Biochemist: The target is a bacterial peptidylprolyl isomerase: MSQVRASHILLMYKGSMRSTATRSKDEALQQITDLKSQIDSGADFADLARKHSDCPSSRSGGDLGSFGKGQMVKPFEDATYSMEVGHTSGIVETDFGYHLIQRTG

The starting antibody Fv, numbered sequentially along each chain, is: VH: EVQLVESGGGLVQPGGSLRLSCAASGFTLSNYIIHWVRQAPGKGLEWVASIKPSLGSTSYADSVKGRFTISADTSKNTAYLQMNSLRAEDTAVYYCAREGYTKDYYGLDYWGQGTLVTVSS VL: DIQMTQSPSSLSASVGDRVTITCRASQSIDIELAWYQQKPGKAPKLLIYSATTLQSGVPSRFSGSRSGTDFTLTISSLQPEDFATYYCQQQDWLSPGGITFGQGTKVEIK

Structure prediction before any mutation:
């Protein structure tokens, strides 16, 4: 099984999986969309992850390390495997909330 | 007060079926992740399945995939475990448990007292 | 899914002893860990969550720590009511699987 490496930014919303966030689902979508625009305009992905991500990986700039198939929830896995190294995904929804995913390996 | 009460256990032959219930009180079940965890006689704890009813999200241990189905009826504040094609190795006390959530929290903070399922000829 | 290797499987100790139980995770990405106590005929009871935080009502003689993929439960001065079986439990973030328990450690009277 081939491995991939990724970083991500996660915005949770009230009621998403394991969420303590108070923002609504619509607010989370608006905010992750704004972050995508900033990344597309040259903002540093890791800096935005440190500032904004609700995942514990925010402390490492969103870095999740390497993983194989079956190790992440399906929407996250599919998005990561479908893009080239160095690319950032569009907005990906999982039960945890909204993600931006950058494939780093 | 938060309570979980399991029911529906009993004696069943291999290949048979049972439906377990987990009645919740003191909290709104649909807002939490509910787990079924089993313990074979003299053995350790084994996670079986989980559901977050508000999202409809489910997951299963490999040992039960295709045979067991977790569900919830939010109007009755109750979770269920439908167990089909039962095997001797499914013999265990079945607990339901609630997973609390905060920013840094995950843990099964409330457990029922369990219901015994015995699969024997 | 992540495997948890718990050691020892059993130990004998006297009241007042310091007891240490270890769990090792098979992978190191974003592991969340809890510790449970179970007495015979009873459901497990949550002791520690997020590796180091005591659940409300749990005596301060219980503590948890983490070093990489190694997690430790310590009972600083064992009491009679602490003779029980202890389990660690983990949840990997973004994993499609559920949770995994260690094999358990039975703490018995010496």
């Amino acid at each position: 099984m081939s491995q991939v490496r990724a970083s991500h930014i996660l915005l949770m919303y009230k009621g998403s999986m394991r969420s303590t966030a108070t923002r609504s689902k619509d607010e989370a979508l608006q905010q992750i969309t704004d972050l995508k625009s900033q990344i597309d305009s040259g903002a540093d992905f890791a800096d935005l992850a440190r500032k904004h991500s609700d995942c514990p990986s925010s402390r490492s700039g969103g870095d999740l390390g390497s993983f194989g198939k079956g190790q992440m929830v399906k929407p996250f896995e599919d998005a990561t495997y479908s893009m080239e190294v160095g690319h950032t995904s569009g907005i990906v929804e999982t039960d945890f909330g909204y993600h931006l995913i950058q494939r780093t390996g | 007060e938060v309570q979980l009460v399991e029911s529906g256990g009993g004696l069943v032959q291999p290949g048979g079926s049972l439906r377990l219930s987990c009645a919740a009180s003191g909290f709104t079940l649909s807002n939490y992740i509910i787990h079924w965890v089993r313990q074979a006689p003299g053995k350790g704890l084994e996670w079986v399945a989980s559901i977050k009813p508000s999202l409809g999200s489910t997951s299963y241990a490999d040992s039960v995939k295709g045979r067991f189905t977790i569900s919830a009826d939010t109007s009755k504040n109750t979770a269920y475990l439908q167990m089909n094609s039962l095997r001797a190795e499914d013999t265990a006390v079945y607990y339901c448990a609630r997973e609390g959530y905060t920013k840094d929290y995950y843990g099964l903070d409330y457990w029922g007292q369990g219901t015994l399922v015995t699969v024997s000829s | 899914d992540i495997q948890m290797t718990q050691s020892p499987s059993s130990l004998s100790a006297s009241v007042g002893d310091r007891v240490t139980i270890t769990c090792r995770a098979s992978q190191s990405i974003d592991i969340e860990l809890a510790w449970y106590q179970q007495k015979p005929g009873k459901a497990p009871k949550l002791l520690i969550y997020s590796a180091t935080t005591l659940q409300s009502g749990v005596p301060s003689r219980f503590s948890g720590s983490r070093s990489g993929t190694d997690f430790t439960l310590t009972i600083s001065s064992l009491q009679p009511e602490d003779f029980a079986t202890y389990y660690c439990q983990q949840q990997d973030w973004l994993s499609p699987g559920g949770i995994t328990f260690g094999q358990g450690t039975k703490v018995e009277i010496k």

Structural biologist: All the structures and outcomes here are model predictions, with no experimental check.

Biochemist: What happens in the mutant combining heavy-chain S54L with light-chain Q91R and S95R?

Structural biologist: Predicted binding is greatly reduced, and the model cannot place the antibody reliably. Originally, light-chain Q91 hydrogen-bonds to target R18, light-chain S95 grazes the target, and heavy-chain S54 makes no lasting contact. Added positive charge near R18 may be unfavorable, but no single replacement can be blamed. We keep the starting design.

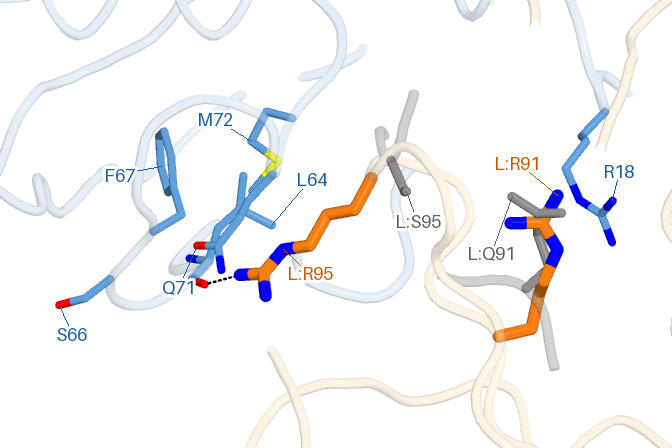
Light-chain Q91R and S95R near target R18, Q71 and M72, with old side chains gray, new ones orange and target residues blue. Each close-up shows one of several predicted models, with close polar atoms joined by dashes; the text goes by what most predictions agree on, which may be fewer bonds.

Biochemist: What about light-chain I29L, in CDR-L1?

Structural biologist: Predicted binding is essentially unchanged. Isoleucine rests against target L64, while its differently branched isomer only brushes it, suggesting that this contact contributes little. Isoleucine stays.

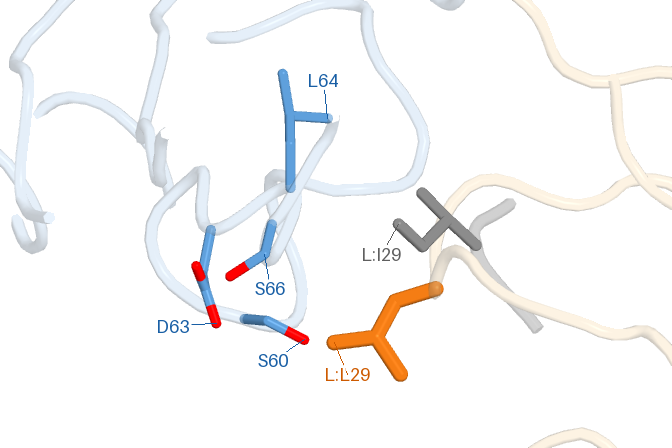
Light-chain I29L near target L64 and S66.

Biochemist: And light-chain D30I, D92F and W93F together?

Structural biologist: The combination is expected to help and becomes the best design so far. In CDR-L1, D30 hardly reaches the target, whereas I30 lies against target S57 and L64. In CDR-L3, W93 contacts target M12, C55 and P56, while the smaller F93 contacts target L10 and C55. Neither residue at light-chain 92 has a consistent partner. Trading two carboxylates for hydrophobic groups may suit this largely nonpolar surface, though the credit cannot be divided.

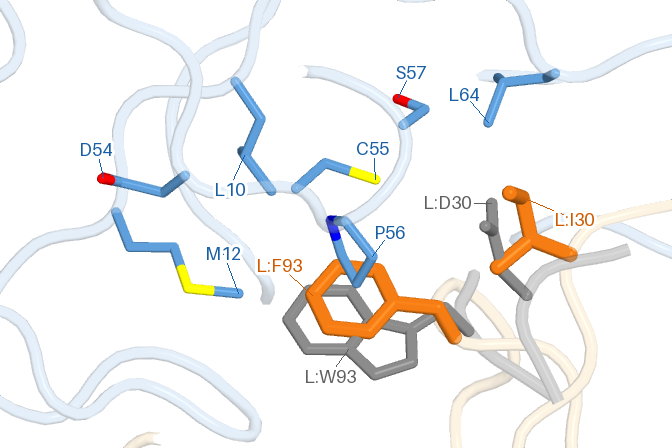
Light-chain W93F and D30I with target L10, M12, C55, P56, S57 and L64.

Biochemist: How does heavy-chain L55Y, in CDR-H2, compare with that?

Structural biologist: The predicted effect is negative, so leucine stays. Leucine sits against target S16 and M17; tyrosine instead contacts target G15 and hydrogen-bonds to its backbone. Heavy-chain I33 also loses M17. The new bond may not make up for lost packing around the methionine.

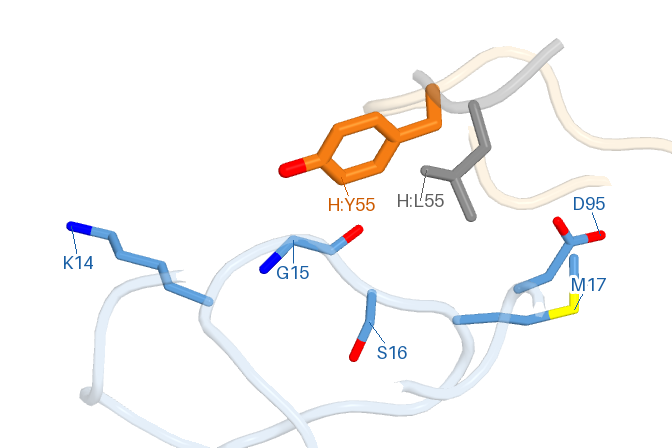
Heavy-chain L55Y beside target G15, S16 and M17.

Biochemist: What does heavy-chain L108F do in CDR-H3?

Structural biologist: This mutant is more likely to bind, by the model, and we carry it forward. Neither side chain consistently touches the target, so direct contact does not explain it. Elsewhere, heavy-chain E99 gains packing against target R18, and light-chain I30 against target P56. The ring may act indirectly, by supporting the loops.

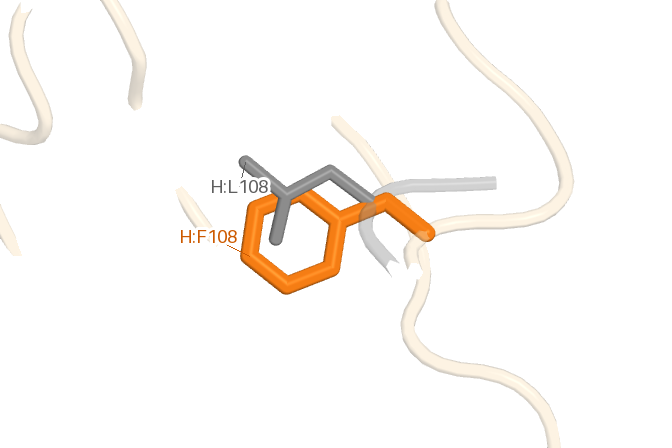
Heavy-chain L108F, with no target residue close enough to show.

Biochemist: Suppose we add heavy-chain T102V and Y106K with light-chain F93L.

Structural biologist: Predicted binding is reduced, and all three are dropped. In CDR-H3, T102's faint contact with target T20 disappears, as does Y106's packing against target P56. Light-chain L93 keeps the phenylalanine's contacts with target C55 and F96 but exchanges target L10 and H99 for M12 and R18. Losing either aromatic ring could matter, despite new contacts elsewhere.

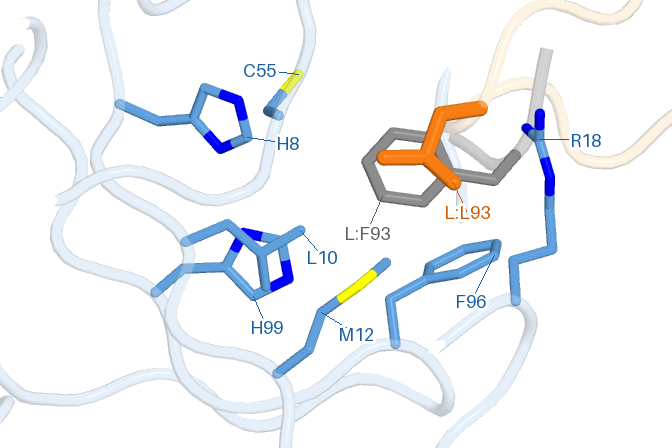
Light-chain F93L among target L10, M12, R18, C55, F96 and H99.

Biochemist: What about heavy-chain L55Y now that heavy-chain F108 is present?

Structural biologist: It is expected to hurt here too, and is not kept. Tyrosine again leaves target S16 and M17 for G15, this time without the hydrogen bond. Heavy-chain K52 loses M17 as well, again suggesting that packing around this methionine matters.

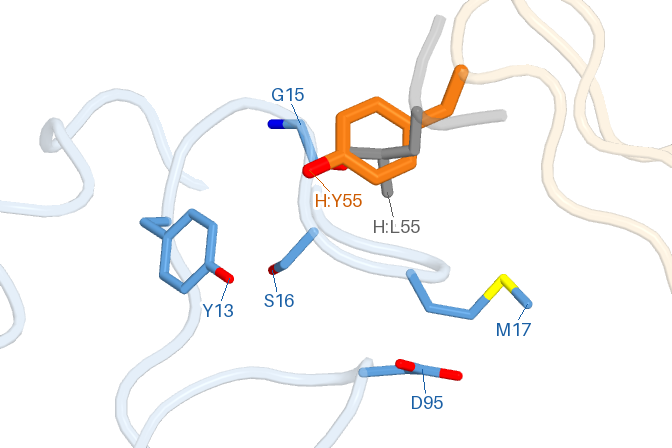
Heavy-chain L55Y near target G15, S16 and M17.

Biochemist: And light-chain P96I, in CDR-L3?

Structural biologist: Predicted binding is improved, making this the best design so far. Proline lies against target Q71, M72 and V73; isoleucine meets target M17 instead, and the antibody shifts. Light-chain I29 picks up target F67, light-chain F92 reaches target Q71, and heavy-chain I33 gains target R18. Some contacts go, including heavy-chain Y106 with target P56. Removing proline's backbone constraint may let the loop settle differently, with a nonpolar side chain against the methionine.

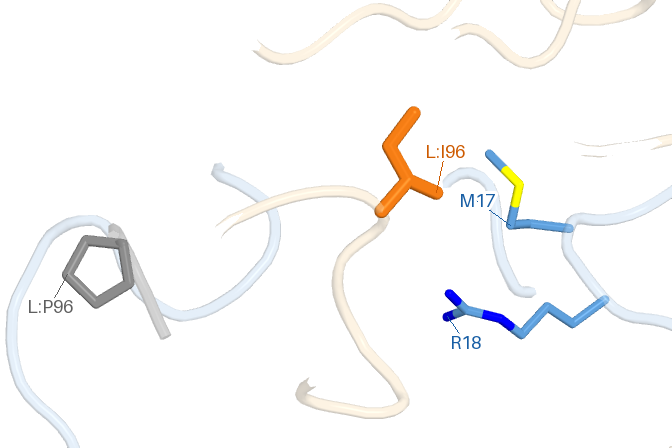
Light-chain P96I near target M17 and R18, with the old binder superimposed on the new pose.

Biochemist: What if light-chain F92D restores the original aspartate?

Structural biologist: The mutant is less likely to bind, by the model, so phenylalanine stays. Its ring rests on target Q71, whereas aspartate only skims target R18, Q71 and M72. This isolates a predicted benefit of F92 in the current design, perhaps because a ring covers surface that a short, charged side chain cannot.

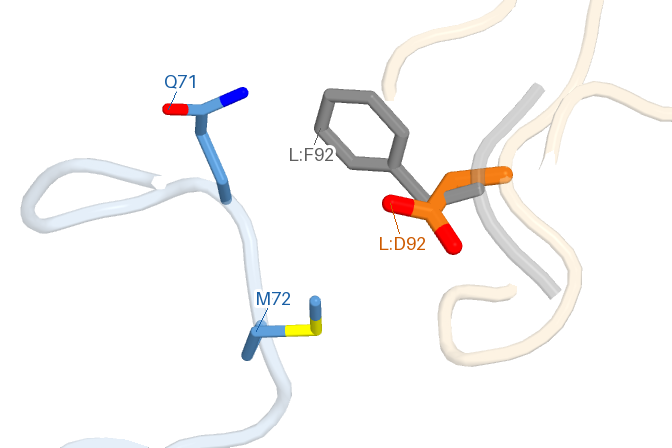
Light-chain F92D beside target Q71 and M72.

Biochemist: How does an aspartate fare in CDR-L1, with light-chain Q27D?

Structural biologist: The predicted effect is about neutral, and we keep glutamine. It just grazes target Q3 and Q71, and aspartate grazes only Q71. Light-chain F92 trades Q71 for target L64 and M72. Light-chain 27 seems peripheral enough to tolerate the charge.

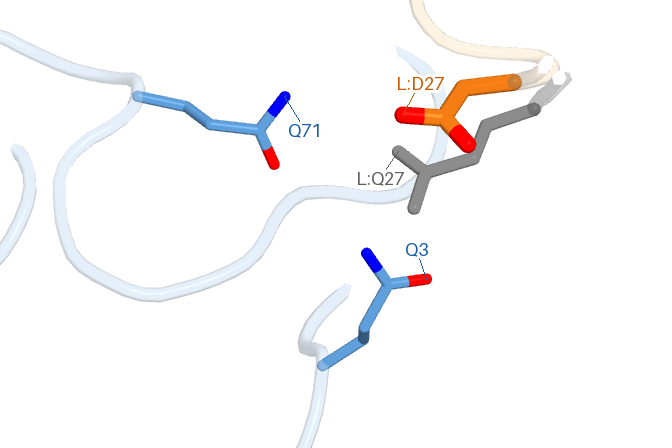
Light-chain Q27D near target Q3 and Q71.

Biochemist: What about light-chain L94W, in CDR-L3?

Structural biologist: That is expected to hurt badly and is discarded. Leucine nestles among target H8, L64, M72, F76, F96 and H99, with a backbone-to-backbone hydrogen bond to target V73. Tryptophan keeps most of those neighbors and adds target C55, but loses F76 and the hydrogen bond. Its bulk may keep the loop from seating properly in this pocket.

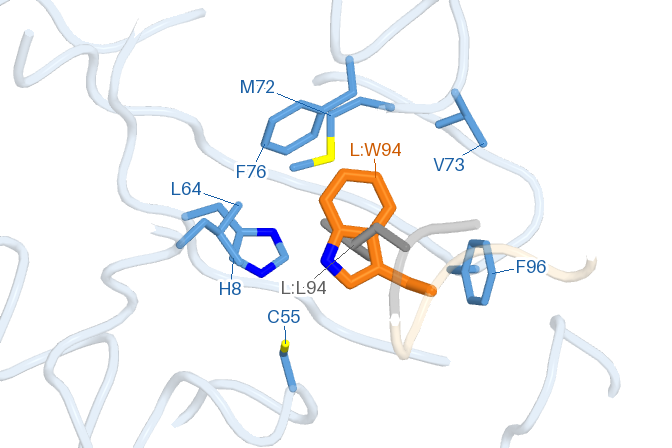
Light-chain L94W among target H8, C55, L64, M72, V73, F76 and F96.

Biochemist: And heavy-chain L55Y, S57L and G107P together?

Structural biologist: The predicted effect is negative, so none is kept. Heavy-chain Y55 retains leucine's contact with target M17, adds target S16 and D95, and hydrogen-bonds to the backbone of target G15 and M17. However, heavy-chain S57 donates a hydrogen bond to target D95 that a leucine side chain cannot supply. Heavy-chain 107 has no regular partner either way, though proline could strain CDR-H3. The cause remains unresolved.

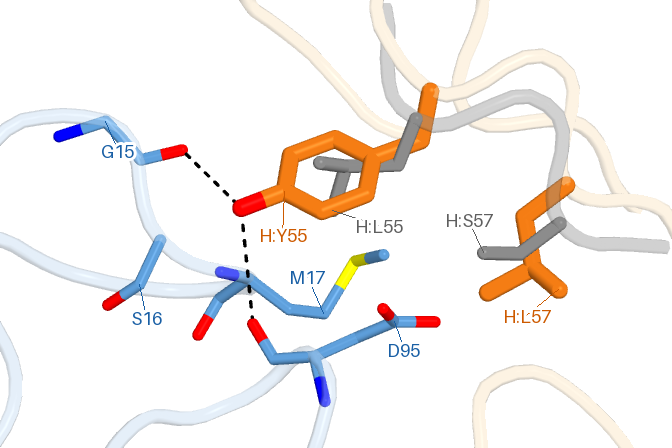
Heavy-chain L55Y and S57L with target G15, S16, M17 and D95.

Biochemist: What does heavy-chain P53D do in CDR-H2?

Structural biologist: Predicted binding stays about the same. Neither residue makes a persistent target contact, which may be why such different chemistry is tolerated. Proline remains.

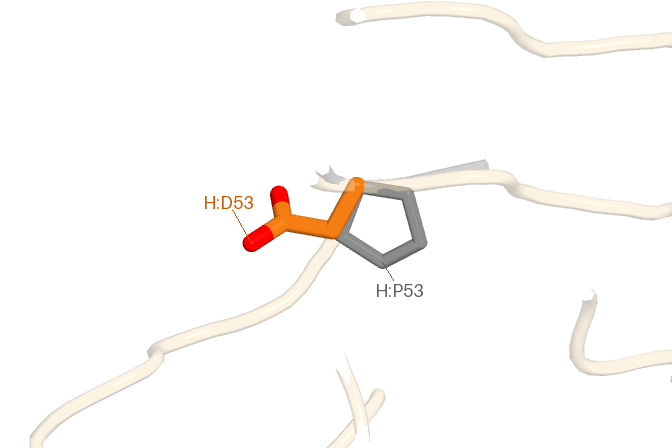
Heavy-chain P53D, with no target residue near enough to draw.

Biochemist: How about light-chain L94P?

Structural biologist: This mutant is far less likely to bind, by the model, and is set aside. Proline touches the same pocket residues as leucine, but the hydrogen bond to target V73 disappears. Proline has no backbone NH and restricts the loop's shape, so nonpolar contact alone seems insufficient. Light-chain I29 and I30 also lose target F67 and S57, respectively.

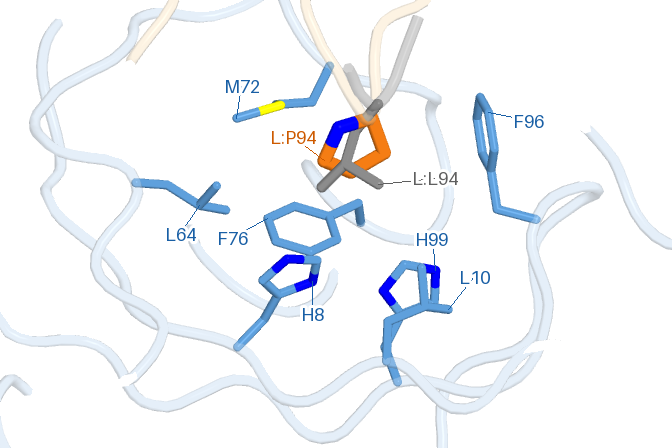
Light-chain L94P surrounded by target H8, L64, M72, F76, F96 and H99.

Biochemist: And light-chain L94T?

Structural biologist: Predicted binding is sharply reduced, so leucine stays. Threonine makes only glancing contacts in the pocket leucine fills, and is probably too short and polar. Like tryptophan and proline, it loses the bond to target V73, suggesting that side-chain fit and backbone pairing go together.

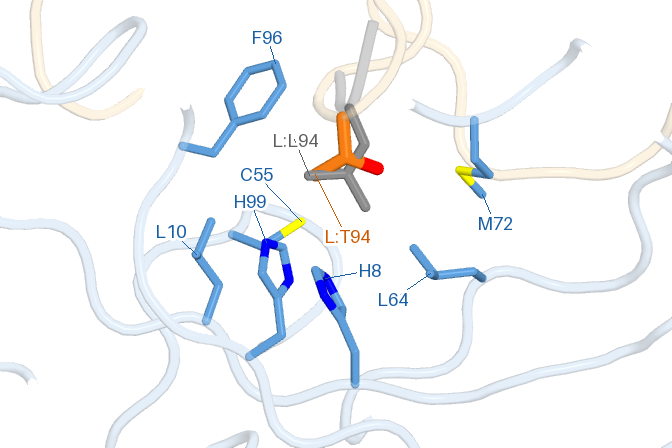
Light-chain L94T near target H8, L64, M72, F96 and H99.

Biochemist: What about heavy-chain L55Y and Y106T with light-chain I96F?

Structural biologist: Together they are expected to hurt and are not adopted. Heavy-chain Y55 gives up target M17 for S16 and D95, hydrogen-bonding to the latter's backbone. Heavy-chain 106 has no stable contact before or after, and light-chain F96 meets target M17 just as isoleucine does. The tyrosine is a plausible cause, given its results alone, but this mutant does not isolate it.

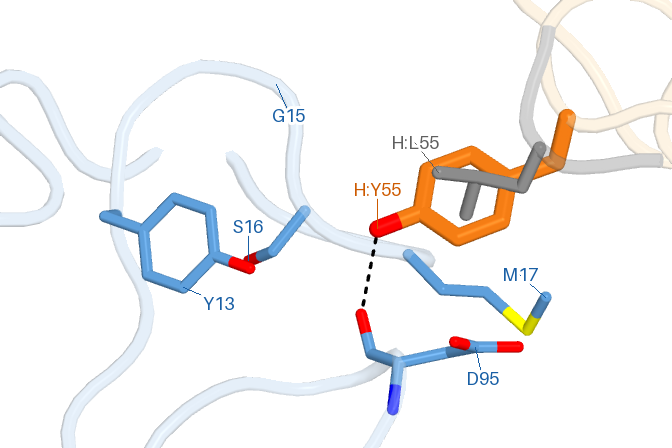
Heavy-chain L55Y near target S16, M17 and D95.

Biochemist: Which design comes out best overall?

Structural biologist: The one carrying heavy-chain L108F and light-chain D30I, D92F, W93F and P96I. Its predicted binding is greatly improved over the start, with moderate confidence in the interface.

Its sequence is: VH: EVQLVESGGGLVQPGGSLRLSCAASGFTLSNYIIHWVRQAPGKGLEWVASIKPSLGSTSYADSVKGRFTISADTSKNTAYLQMNSLRAEDTAVYYCAREGYTKDYYGFDYWGQGTLVTVSS VL: DIQMTQSPSSLSASVGDRVTITCRASQSIIIELAWYQQKPGKAPKLLIYSATTLQSGVPSRFSGSRSGTDFTLTISSLQPEDFATYYCQQQFFLSIGGITFGQGTKVEIK

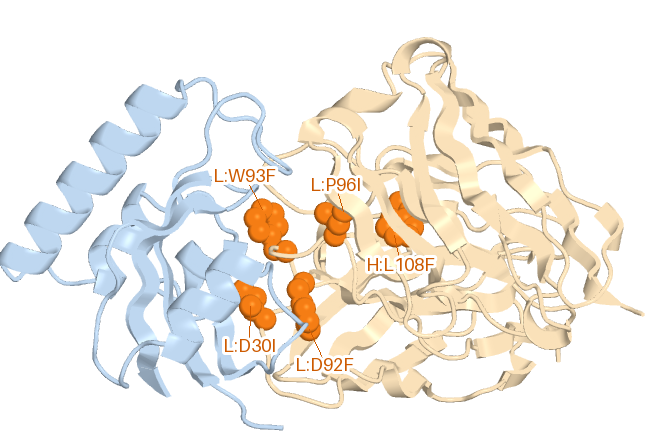
The final complex, with the target pale blue, the binder pale orange and side chains that differ from the start as orange spheres.

Biochemist: So what does this target want from a binder?

Structural biologist: The predictions most clearly favor leucine at light-chain 94, filling the pocket around target M72, F76 and F96 while its backbone pairs with target V73. Around it they favor hydrophobic light-chain residues: I30 against target S57 and L64, F92 on target Q71, and F93 against target M12, R18, C55 and P56. The replacements at 30 and 93 are supported only as part of a combination.

Target M17 is best served by nonpolar packing from heavy-chain I33 and L55, the hydrocarbon stem of heavy-chain K52, and light-chain I96. The favored design also keeps heavy-chain E99 in a salt bridge with target R18 and heavy-chain S57 hydrogen-bonded to target D95. Phenylalanine at heavy-chain 108 appears to help indirectly.

The predictions argue against tryptophan, proline or threonine at light-chain 94, aspartate at light-chain 92, and tyrosine at heavy-chain 55, even when it adds hydrogen bonds. More tentatively, they discourage extra arginines in CDR-L3, close to target R18.